Biochemist: What is the starting design, and how does it sit on its target?

Structural biologist: It is a 74-residue minibinder against ribosome-binding factor A from Alphaproteobacteria.

The target reads: MAGANTSKPRAPTQRQLRVGEVLREALTDTFARAPIRDPLLAEAAITITEVRPSPNLKQARIFVMPLGGGAEGGAPILEALRRAAPYLRGEVARRVNLRHAPILEFELDHSFDEANHIDALLDQIAAQDEQA

The binder reads: SDEARNPLLSRRERRLIFFEQLLAAALQLVEEPSAERLAAIRAEMRADAAAIEIPPEFYERRLGRAVEIWRARQ

In silico complex, binder last:
């Protein structure tokens, strides 16, 4: 039972977690201090919740908190982030003194769907109480 | 909790644990809030949320909503 192809991908290593945290902090600082010209990004409160670099550090998955409340807020924000990605990559590289910063691949962080689930459950309880 | 602050877990794993704990706390407050229980829940949520940079409004609003639902039942 060699298992060469039966294993699923594993969670990030400790090294990847540490590099991810360094990159997350640099990107967070970039949004706080660097000029952002895209008006959608300039007005959005963007939270970088996690950065997962690839093992070779050539790419990094950047998870951003979905903007709650707005039905269409996530997709336009992602498009704006993707357009800004080369600029943001340069700003990150400067902050972490890397010769080659990873390519930034932005995704919505769906782990915050649990917060929305809590809201829905509480609203359902309140609505049921009023119908009684 | 110690799991929401565990550096051996990814931030995503810690957020999921945090929100599971928040749901449990909210449901407890819907059934039986007290000032002591709410204060204990808030203290734990504050420490856990700070470690993974969850803003206080994410848990404060939900905890408050749960207490208001309980109050409306009385």
């Amino acid at each position: 039972m060699a298992g060469a192809n039966t294993s699923k991908p594993r969670a990030p290593t400790q090294r990847q977690l540490r590099v991810g945290e360094v990159l997350r902090e640099a990107l967070t600082d970039t949004f706080a201090r660097a000029p952002i010209r895209d008006p959608l990004l300039a007005e959005a409160a963007i939270t970088i919740t996690e950065v997962r670099p690839s093992p070779n550090l050539k790419q990094a998955r950047i998870f951003v908190m979905p903007l709650g409340g707005g039905a269409e807020g996530g997709a336009p924000i992602l498009e704006a982030l993707r357009r800004a990605a080369p600029y943001l990559r340069g700003e990150v590289a400067r902050r972490v003194n890397l010769r080659h910063a990873p390519i930034l691949e932005f995704e919505l962080d769906h782990s915050f769907d649990e917060a929305n689930h809590i809201d829905a459950l509480l609203d359902q309880i309140a609505a049921q109480d009023e119908q009684a | 909790s110690d799991e929401a602050r565990n550096p051996l877990l990814s931030r995503r794993e810690r957020r999921l644990i945090f929100f599971e704990q928040l749901l449990a706390a909210a449901l407890q407050l819907v059934e039986e809030p007290s000032a002591e229980r709410l204060a204990a829940i808030r203290a734990e949520m504050r420490a856990d949320a700070a470690a993974i940079e969850i803003p206080p409004e994410f848990y404060e609003r939900r905890l408050g909503r749960a207490v208001e639902i309980w109050r409306a039942r009385q």

Its first and third helices flank the target helix around Ile118, while the start of helix 1 meets the strand carrying target Glu50. All structures and effects here are model predictions, plausible but unverified by experiment. This design is our first template.

Biochemist: Help me understand how R11K, R12Y and R73Q affect recognition.

Structural biologist: Predicted recognition is essentially unchanged, so the template stays. Binder Tyr12 trades arginine's salt bridge to target Asp109 for packing against Phe63 and Asp109 through Ser111. Lys11 gives up the bridge to target Glu21, and Gln73 hydrogen-bonds to Asp129 instead of pairing charges. Gains and losses may cancel.

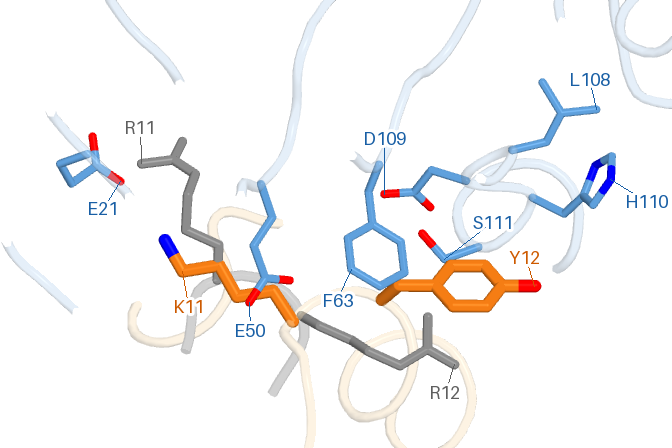
R12Y and R11K near target Glu21, Glu50 and Asp109, with old side chains gray, new ones orange and target residues blue. Throughout, dashed lines are the polar contacts of just the one model drawn; the text goes by what most predictions agree on, which may be fewer bonds.

Biochemist: Does the R11F, R12K, R62H, R65E mutant enhance binding?

Structural biologist: No, predicted binding falls sharply, and the binder cannot be placed reliably. All the replaced arginines form salt bridges in the template. Binder Glu65 would face target Asp123, probably turning attraction into repulsion.

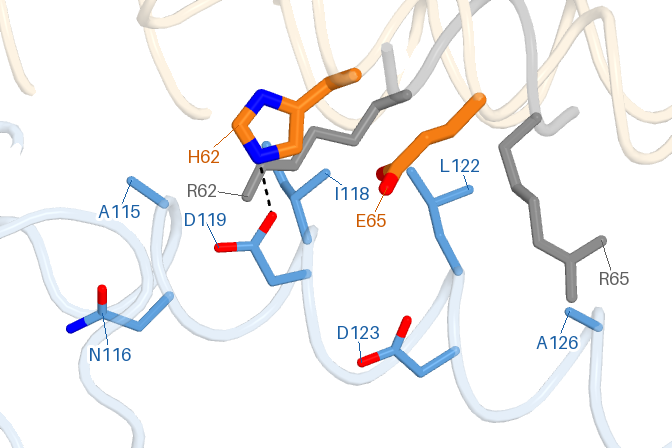
R62H and R65E beside target Asp119, Leu122 and Asp123.

Biochemist: How do N6D, Q28E and S34D alter the interaction?

Structural biologist: They leave the modelled interaction about level, and we keep the template. None of these binder positions holds a lasting contact before or after, which may be why extra acids are tolerated.

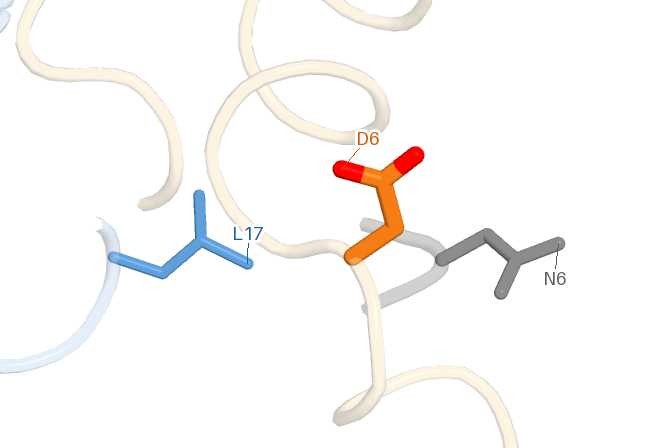
N6D and target Leu17, with the old binder overlaid on the new pose.

Biochemist: With R14A, F19I, L23I and R65K, is binding tightened or loosened?

Structural biologist: Loosened, the prediction says, and the pose becomes uncertain. In the template, binder Phe19 lies against target Glu114 and Ala115, and Leu23 against Ile118 and Leu121. Isoleucine, branched near the backbone, may fit less well, though Lys65 could also weaken the bridge to target Asp123.

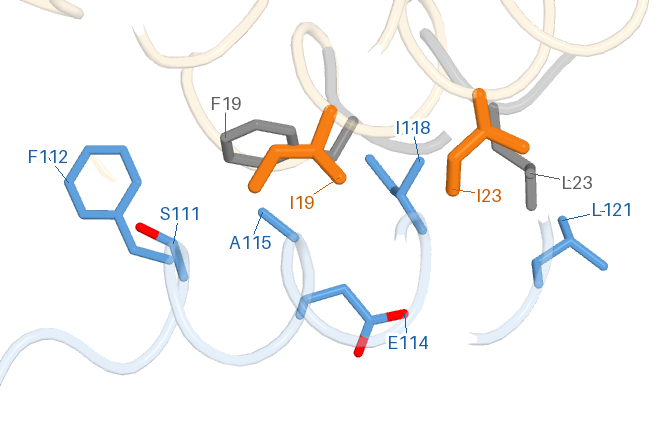
F19I and L23I facing target Ala115, Ile118 and Leu121.

Biochemist: Verdict on L8T, L9E, V30T and R73E?

Structural biologist: Predicted to be very detrimental, with no dependable pose. Small hydrophobic contacts with target Gln14, Leu17 and Leu122 are put at risk, and binder Glu73 would bring an acid to Arg73's partner, target Asp129.

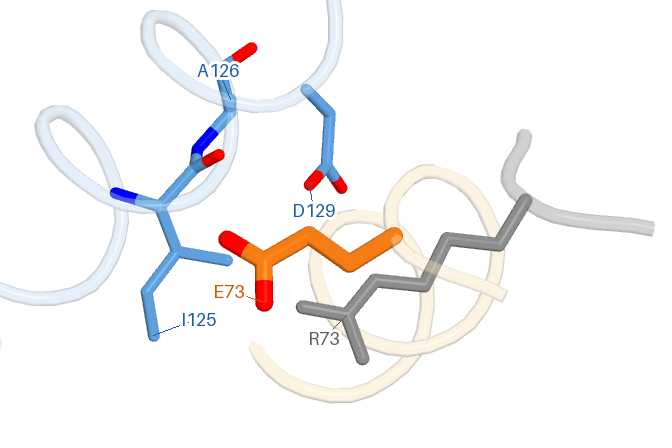
R73E near target Asp129, with the mutant overlaid on the template's pose.

Biochemist: True or false: S10E, R62E and I69N would boost affinity.

Structural biologist: False; expected affinity drops steeply, and the placement is unresolved. Binder Glu10 and Glu62 would approach target Glu50 and Asp119, inviting repulsion, while Asn69 replaces a hydrophobic contact with Leu122 and Ala126.

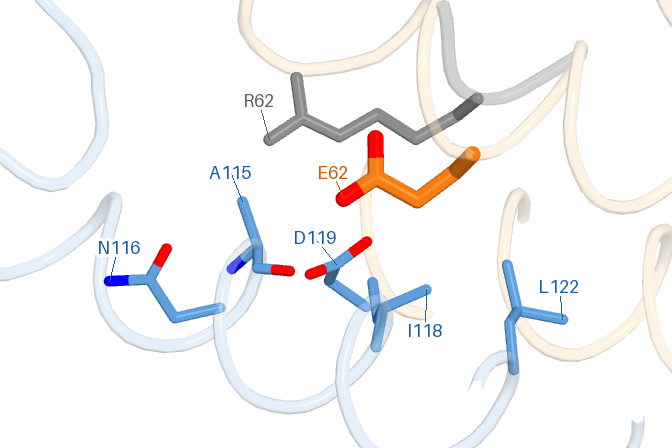
R62E beside target Ile118 and Asp119.

Biochemist: What do L8F, R12M and L23A do to recognition?

Structural biologist: It looks much the same in the model, so the template stands. Binder Phe8 only grazes target Gln14, and Met12 exchanges the Asp109 bridge for contact with Phe63. Ala23 keeps target Ile118 but loses Leu121, which binder Leu27 picks up, perhaps compensating.

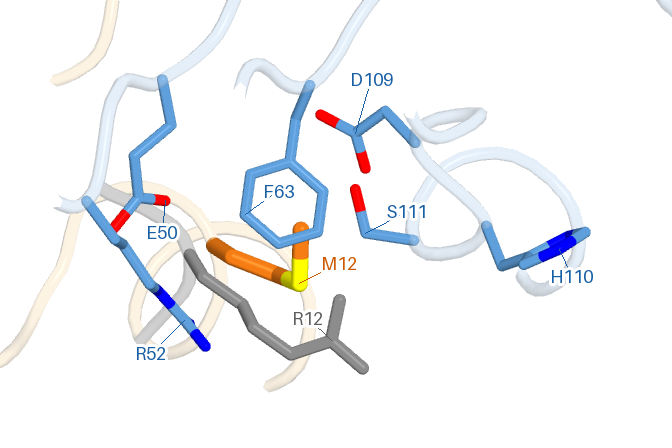
R12M near target Glu50, Phe63 and Asp109.

Biochemist: Does combining S10G, R11K and R12Y enhance binding?

Structural biologist: Yes, predicted binding improves, and this becomes the template. Binder Tyr12 again spreads over target Phe63 and Asp109 through Ser111, and Glu13 gains a salt bridge to Arg52. Removing arginines near target Arg24 and Arg52 may ease repulsion. Yet Lys11 and Tyr12 were neutral alongside R73Q, so context matters, perhaps the room or flexibility of Gly10.

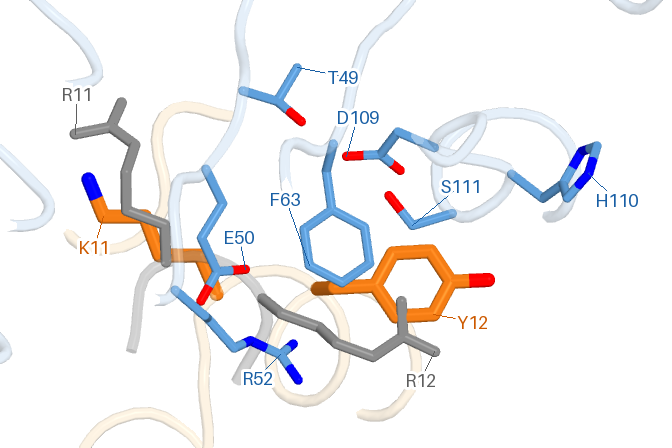
R12Y and R11K near target Glu50, Arg52 and Asp109 through Ser111.

Biochemist: State how K11R, L16M and R62E alter the interaction.

Structural biologist: The computed interaction is diminished. Binder Arg11 regains target Glu21 but approaches Arg24, and Met16 extends to Glu114. Glu62 puts like charges together where the Asp119 bridge was, and Tyr12 loses much of its packing. Either of those last changes could be costly.

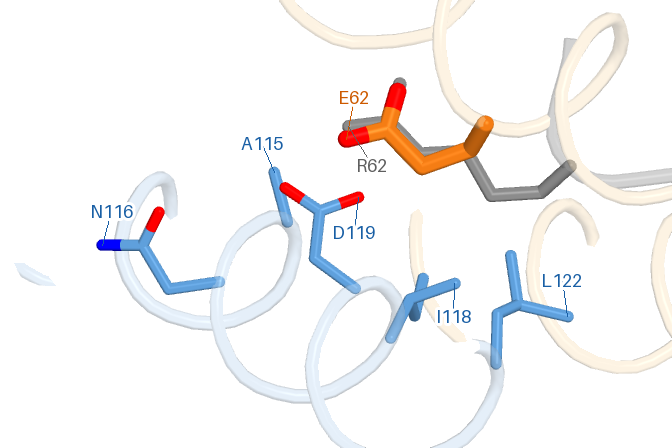
R62E next to target Ile118 and Asp119.

Biochemist: Do L22V, A47E, E53F and R73Q tighten or loosen binding?

Structural biologist: They tighten it in the prediction, and all enter the template. Binder Glu53 only skimmed target Phe112, whereas Phe53 rests against Arg24 and Thr49, a plausible source of the gain. Val22 retains target Ile118, Gln73 hydrogen-bonds to Asp129, and Glu47 stays clear of the interface.

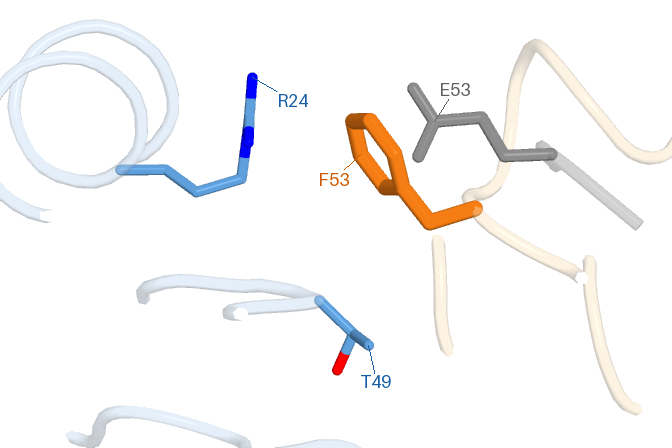
E53F beside target Arg24 and Thr49.

Biochemist: Your verdict on P7K, V22L, P55L and Q73E?

Structural biologist: Strongly detrimental, as modelled, with no trustworthy placement. Losing prolines may loosen the binder's loops, including Pro55's seat on target Met65, and Glu73 would again face Asp129. Leu22 is less suspect, since earlier templates carry it.

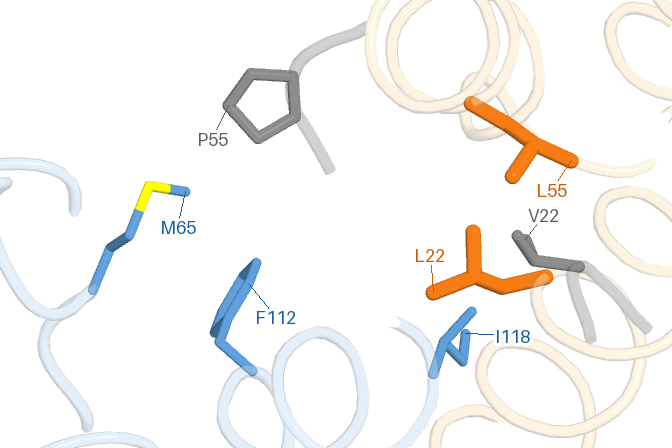
P55L and V22L near target Met65 and Ile118, with the mutant overlaid on the template's pose.

Biochemist: True or false: Y12R, E13I and R65A would raise affinity.

Structural biologist: False; predicted affinity plunges, and no clear pose emerges. The binder gives up Tyr12's ring and the side chains that bridge to target Arg52 and Asp123, so several losses may add up.

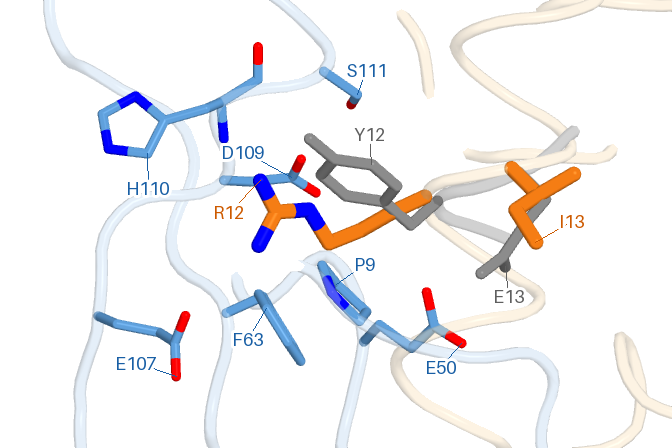
Y12R and E13I near target Glu50 and Asp109, with the mutant overlaid on the template's pose.

Biochemist: How is recognition affected by A4V, A50E and F58Y?

Structural biologist: Predicted recognition improves, making this the template. The contacts don't explain why: binder Tyr58 meets target Phe112 and Ala115 just as phenylalanine did, and binder positions 4 and 50 stay off the interface.

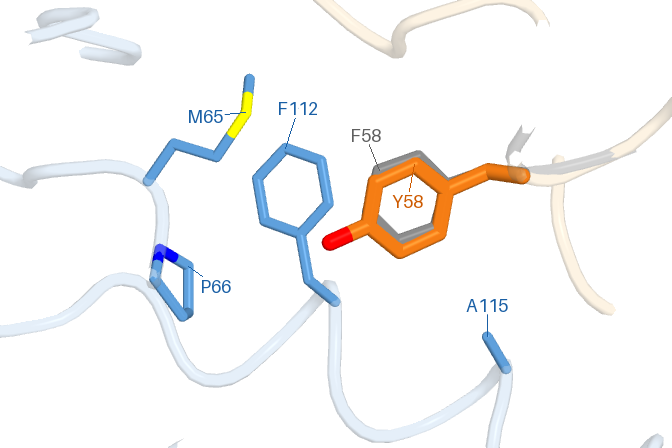
F58Y beside target Phe112 and Ala115.

Biochemist: Does the R15K, F19L, F53R mutant bind more strongly?

Structural biologist: No, it is predicted to bind far less well, and its position is doubtful. In the template, binder Arg15 bridges target Glu50 and Asp109, and Phe19 covers Phe112, Ala115 and Ile118. Smaller replacements may cover less, while Arg53 would confront target Arg24.

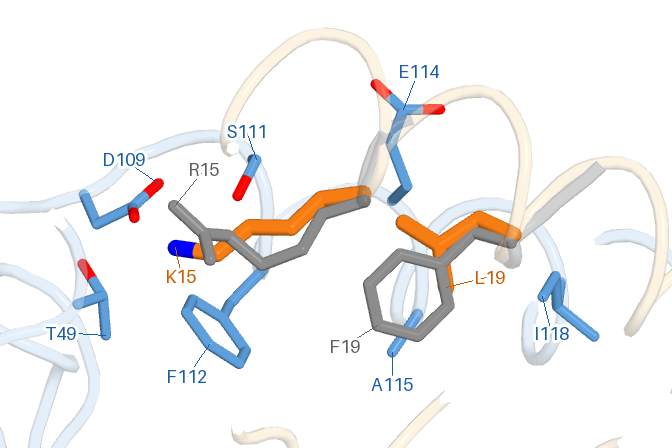
F19L and R15K near target Asp109, Phe112 and Ile118, with the mutant overlaid on the template's pose.

Biochemist: How do Y12R, R42I, Y58F and R62P change the interaction?

Structural biologist: The modelled interaction weakens. Binder Arg12 keeps the backbone hydrogen bond to target Glu50 but loses the ring's packing and nears Arg52. Pro62 loses the Asp119 bridge and may distort helix 3. Phe58 keeps tyrosine's contacts, and Ile42 makes none.

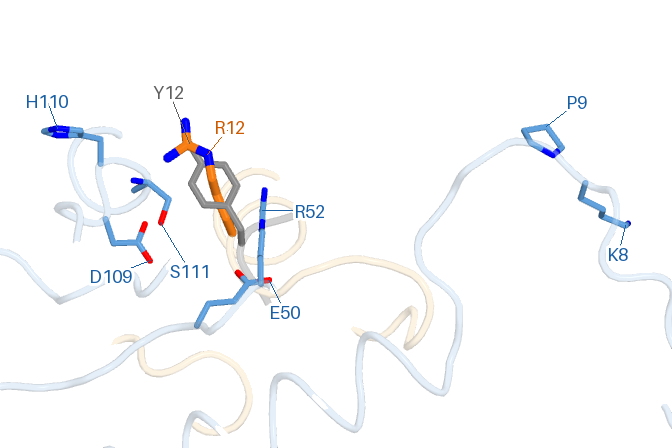
Y12R near target Glu50, Arg52 and His110.

Biochemist: With L9M, K11S and R15K, is binding tighter or looser?

Structural biologist: Much looser, by prediction. Binder Lys15 keeps the salt bridges but lacks arginine's hydrogen bond to target Ser111 and contact with Phe112. Ser11 hydrogen-bonds to target Glu50, and Met9 leaves Leu17. Tyr12's backbone bond and Glu13's bridge also go, suggesting this end of the helix shifts.

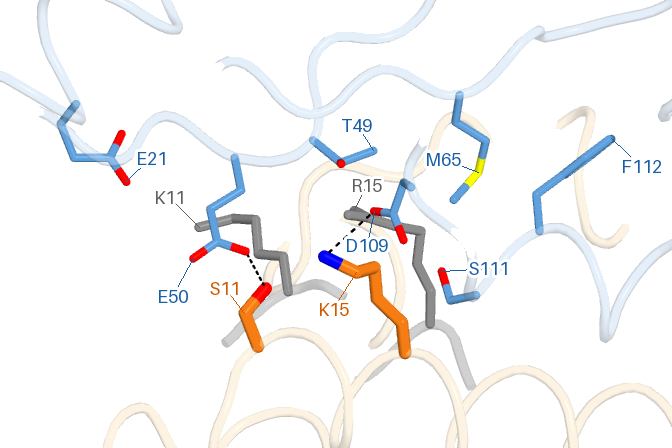
R15K and K11S near target Glu50, Asp109 and Ser111.

Biochemist: Verdict on G10E, K11Y, R15Y and F53H?

Structural biologist: Heavily detrimental in the model, which finds no settled pose. Around target Glu50, the binder loses positive charges and gains an acid and bulky rings, probably a poor match. His53 also offers target Thr49 a more polar ring.

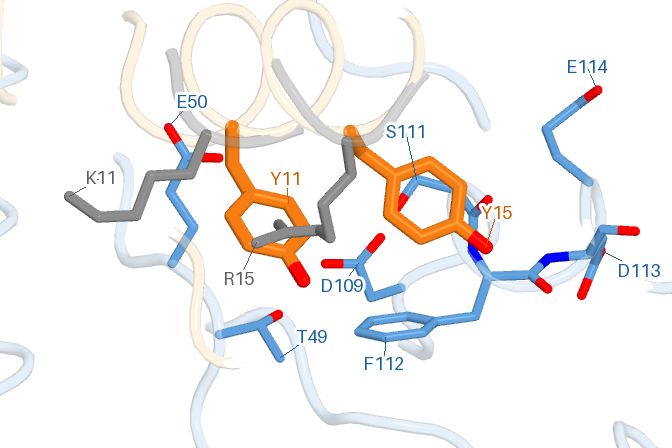
R15Y and K11Y near target Glu50 and Asp109, with the mutant overlaid on the template's pose.

Biochemist: True or false: G10S, K11R, A35P and R71E would boost affinity.

Structural biologist: False; computed affinity falls a long way. Binder Ser10 only brushes target Arg52, and Arg11 loses the backbone bond to Glu50. Glu13 also loses Arg52, and Phe19 loses Ile118. Pro35 and Glu71 make no lasting target contact but could disturb the binder's fold.

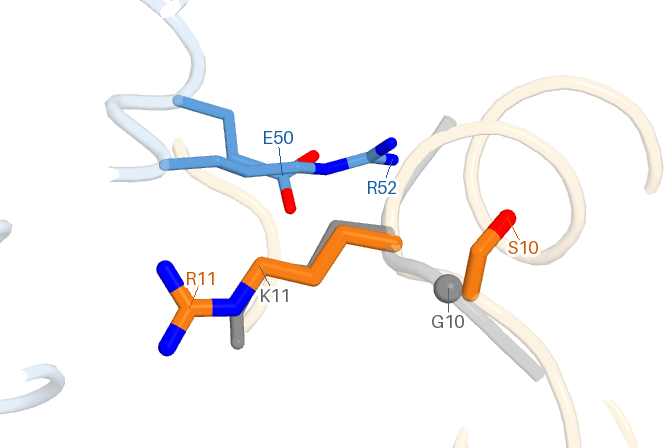
K11R and G10S near target Glu50 and Arg52, with the old binder overlaid on the new pose.

Biochemist: What happens to recognition with P7G, L16F and L23D?

Structural biologist: Predicted recognition suffers badly, and the binder docks differently. Its Asp23 pairs with target Arg24, leaving Ile118 and Leu121, while Phe16 moves from Ser111 and Glu114 to Thr28. Gly7 has no steady partner. A charge probably suits the hydrophobic patch poorly, though alanine was tolerated there.

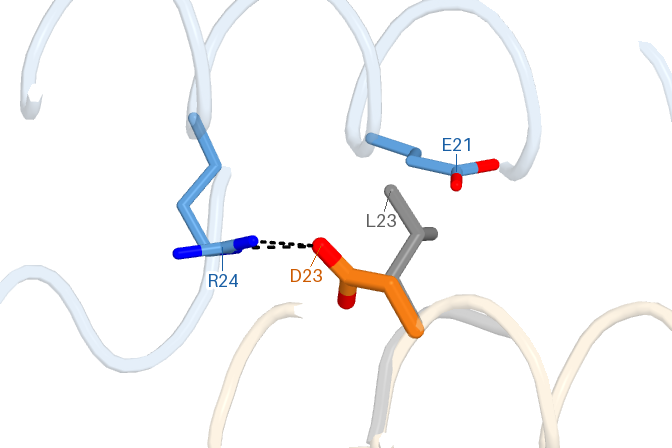
L23D near target Glu21 and Arg24, with the old binder overlaid on the new pose.

Biochemist: Which design comes out best?

Structural biologist: The template carrying A4V, S10G, R11K, R12Y, L22V, A47E, A50E, E53F, F58Y and R73Q. It is predicted to bind far better than the start, with a confidently modelled interface.

Its sequence is: SDEVRNPLLGKYERRLIFFEQVLAAALQLVEEPSAERLAAIRAEMREDAEAIFIPPEYYERRLGRAVEIWRAQQ

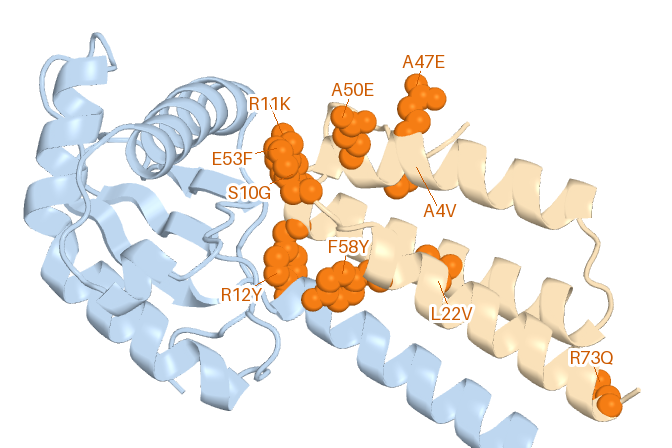
The final complex, with the target pale blue, the binder pale orange and changed side chains as orange spheres.

Biochemist: So what does this target want from a binder?

Structural biologist: Substitutions came in groups, so individual roles are inferred. The predictions favor hydrophobic cover along the target helix from Phe112 to Ala126, supplied by binder Phe19, Val22, Leu23, Tyr58 and Ile69. They favor arginines at binder positions 15, 62 and 65, facing target Glu50 and Asp109, Asp119, and Asp123 respectively. Near the strand, they favor binder Gly10, Lys11 and Tyr12 together, Glu13 opposite target Arg52, and an aromatic ring at 53 against Arg24 and Thr49. They argue against acids at binder positions 10, 23, 62, 65 and 73, proline within helix 3, and replacing Arg15 or Phe19, even with similar residues.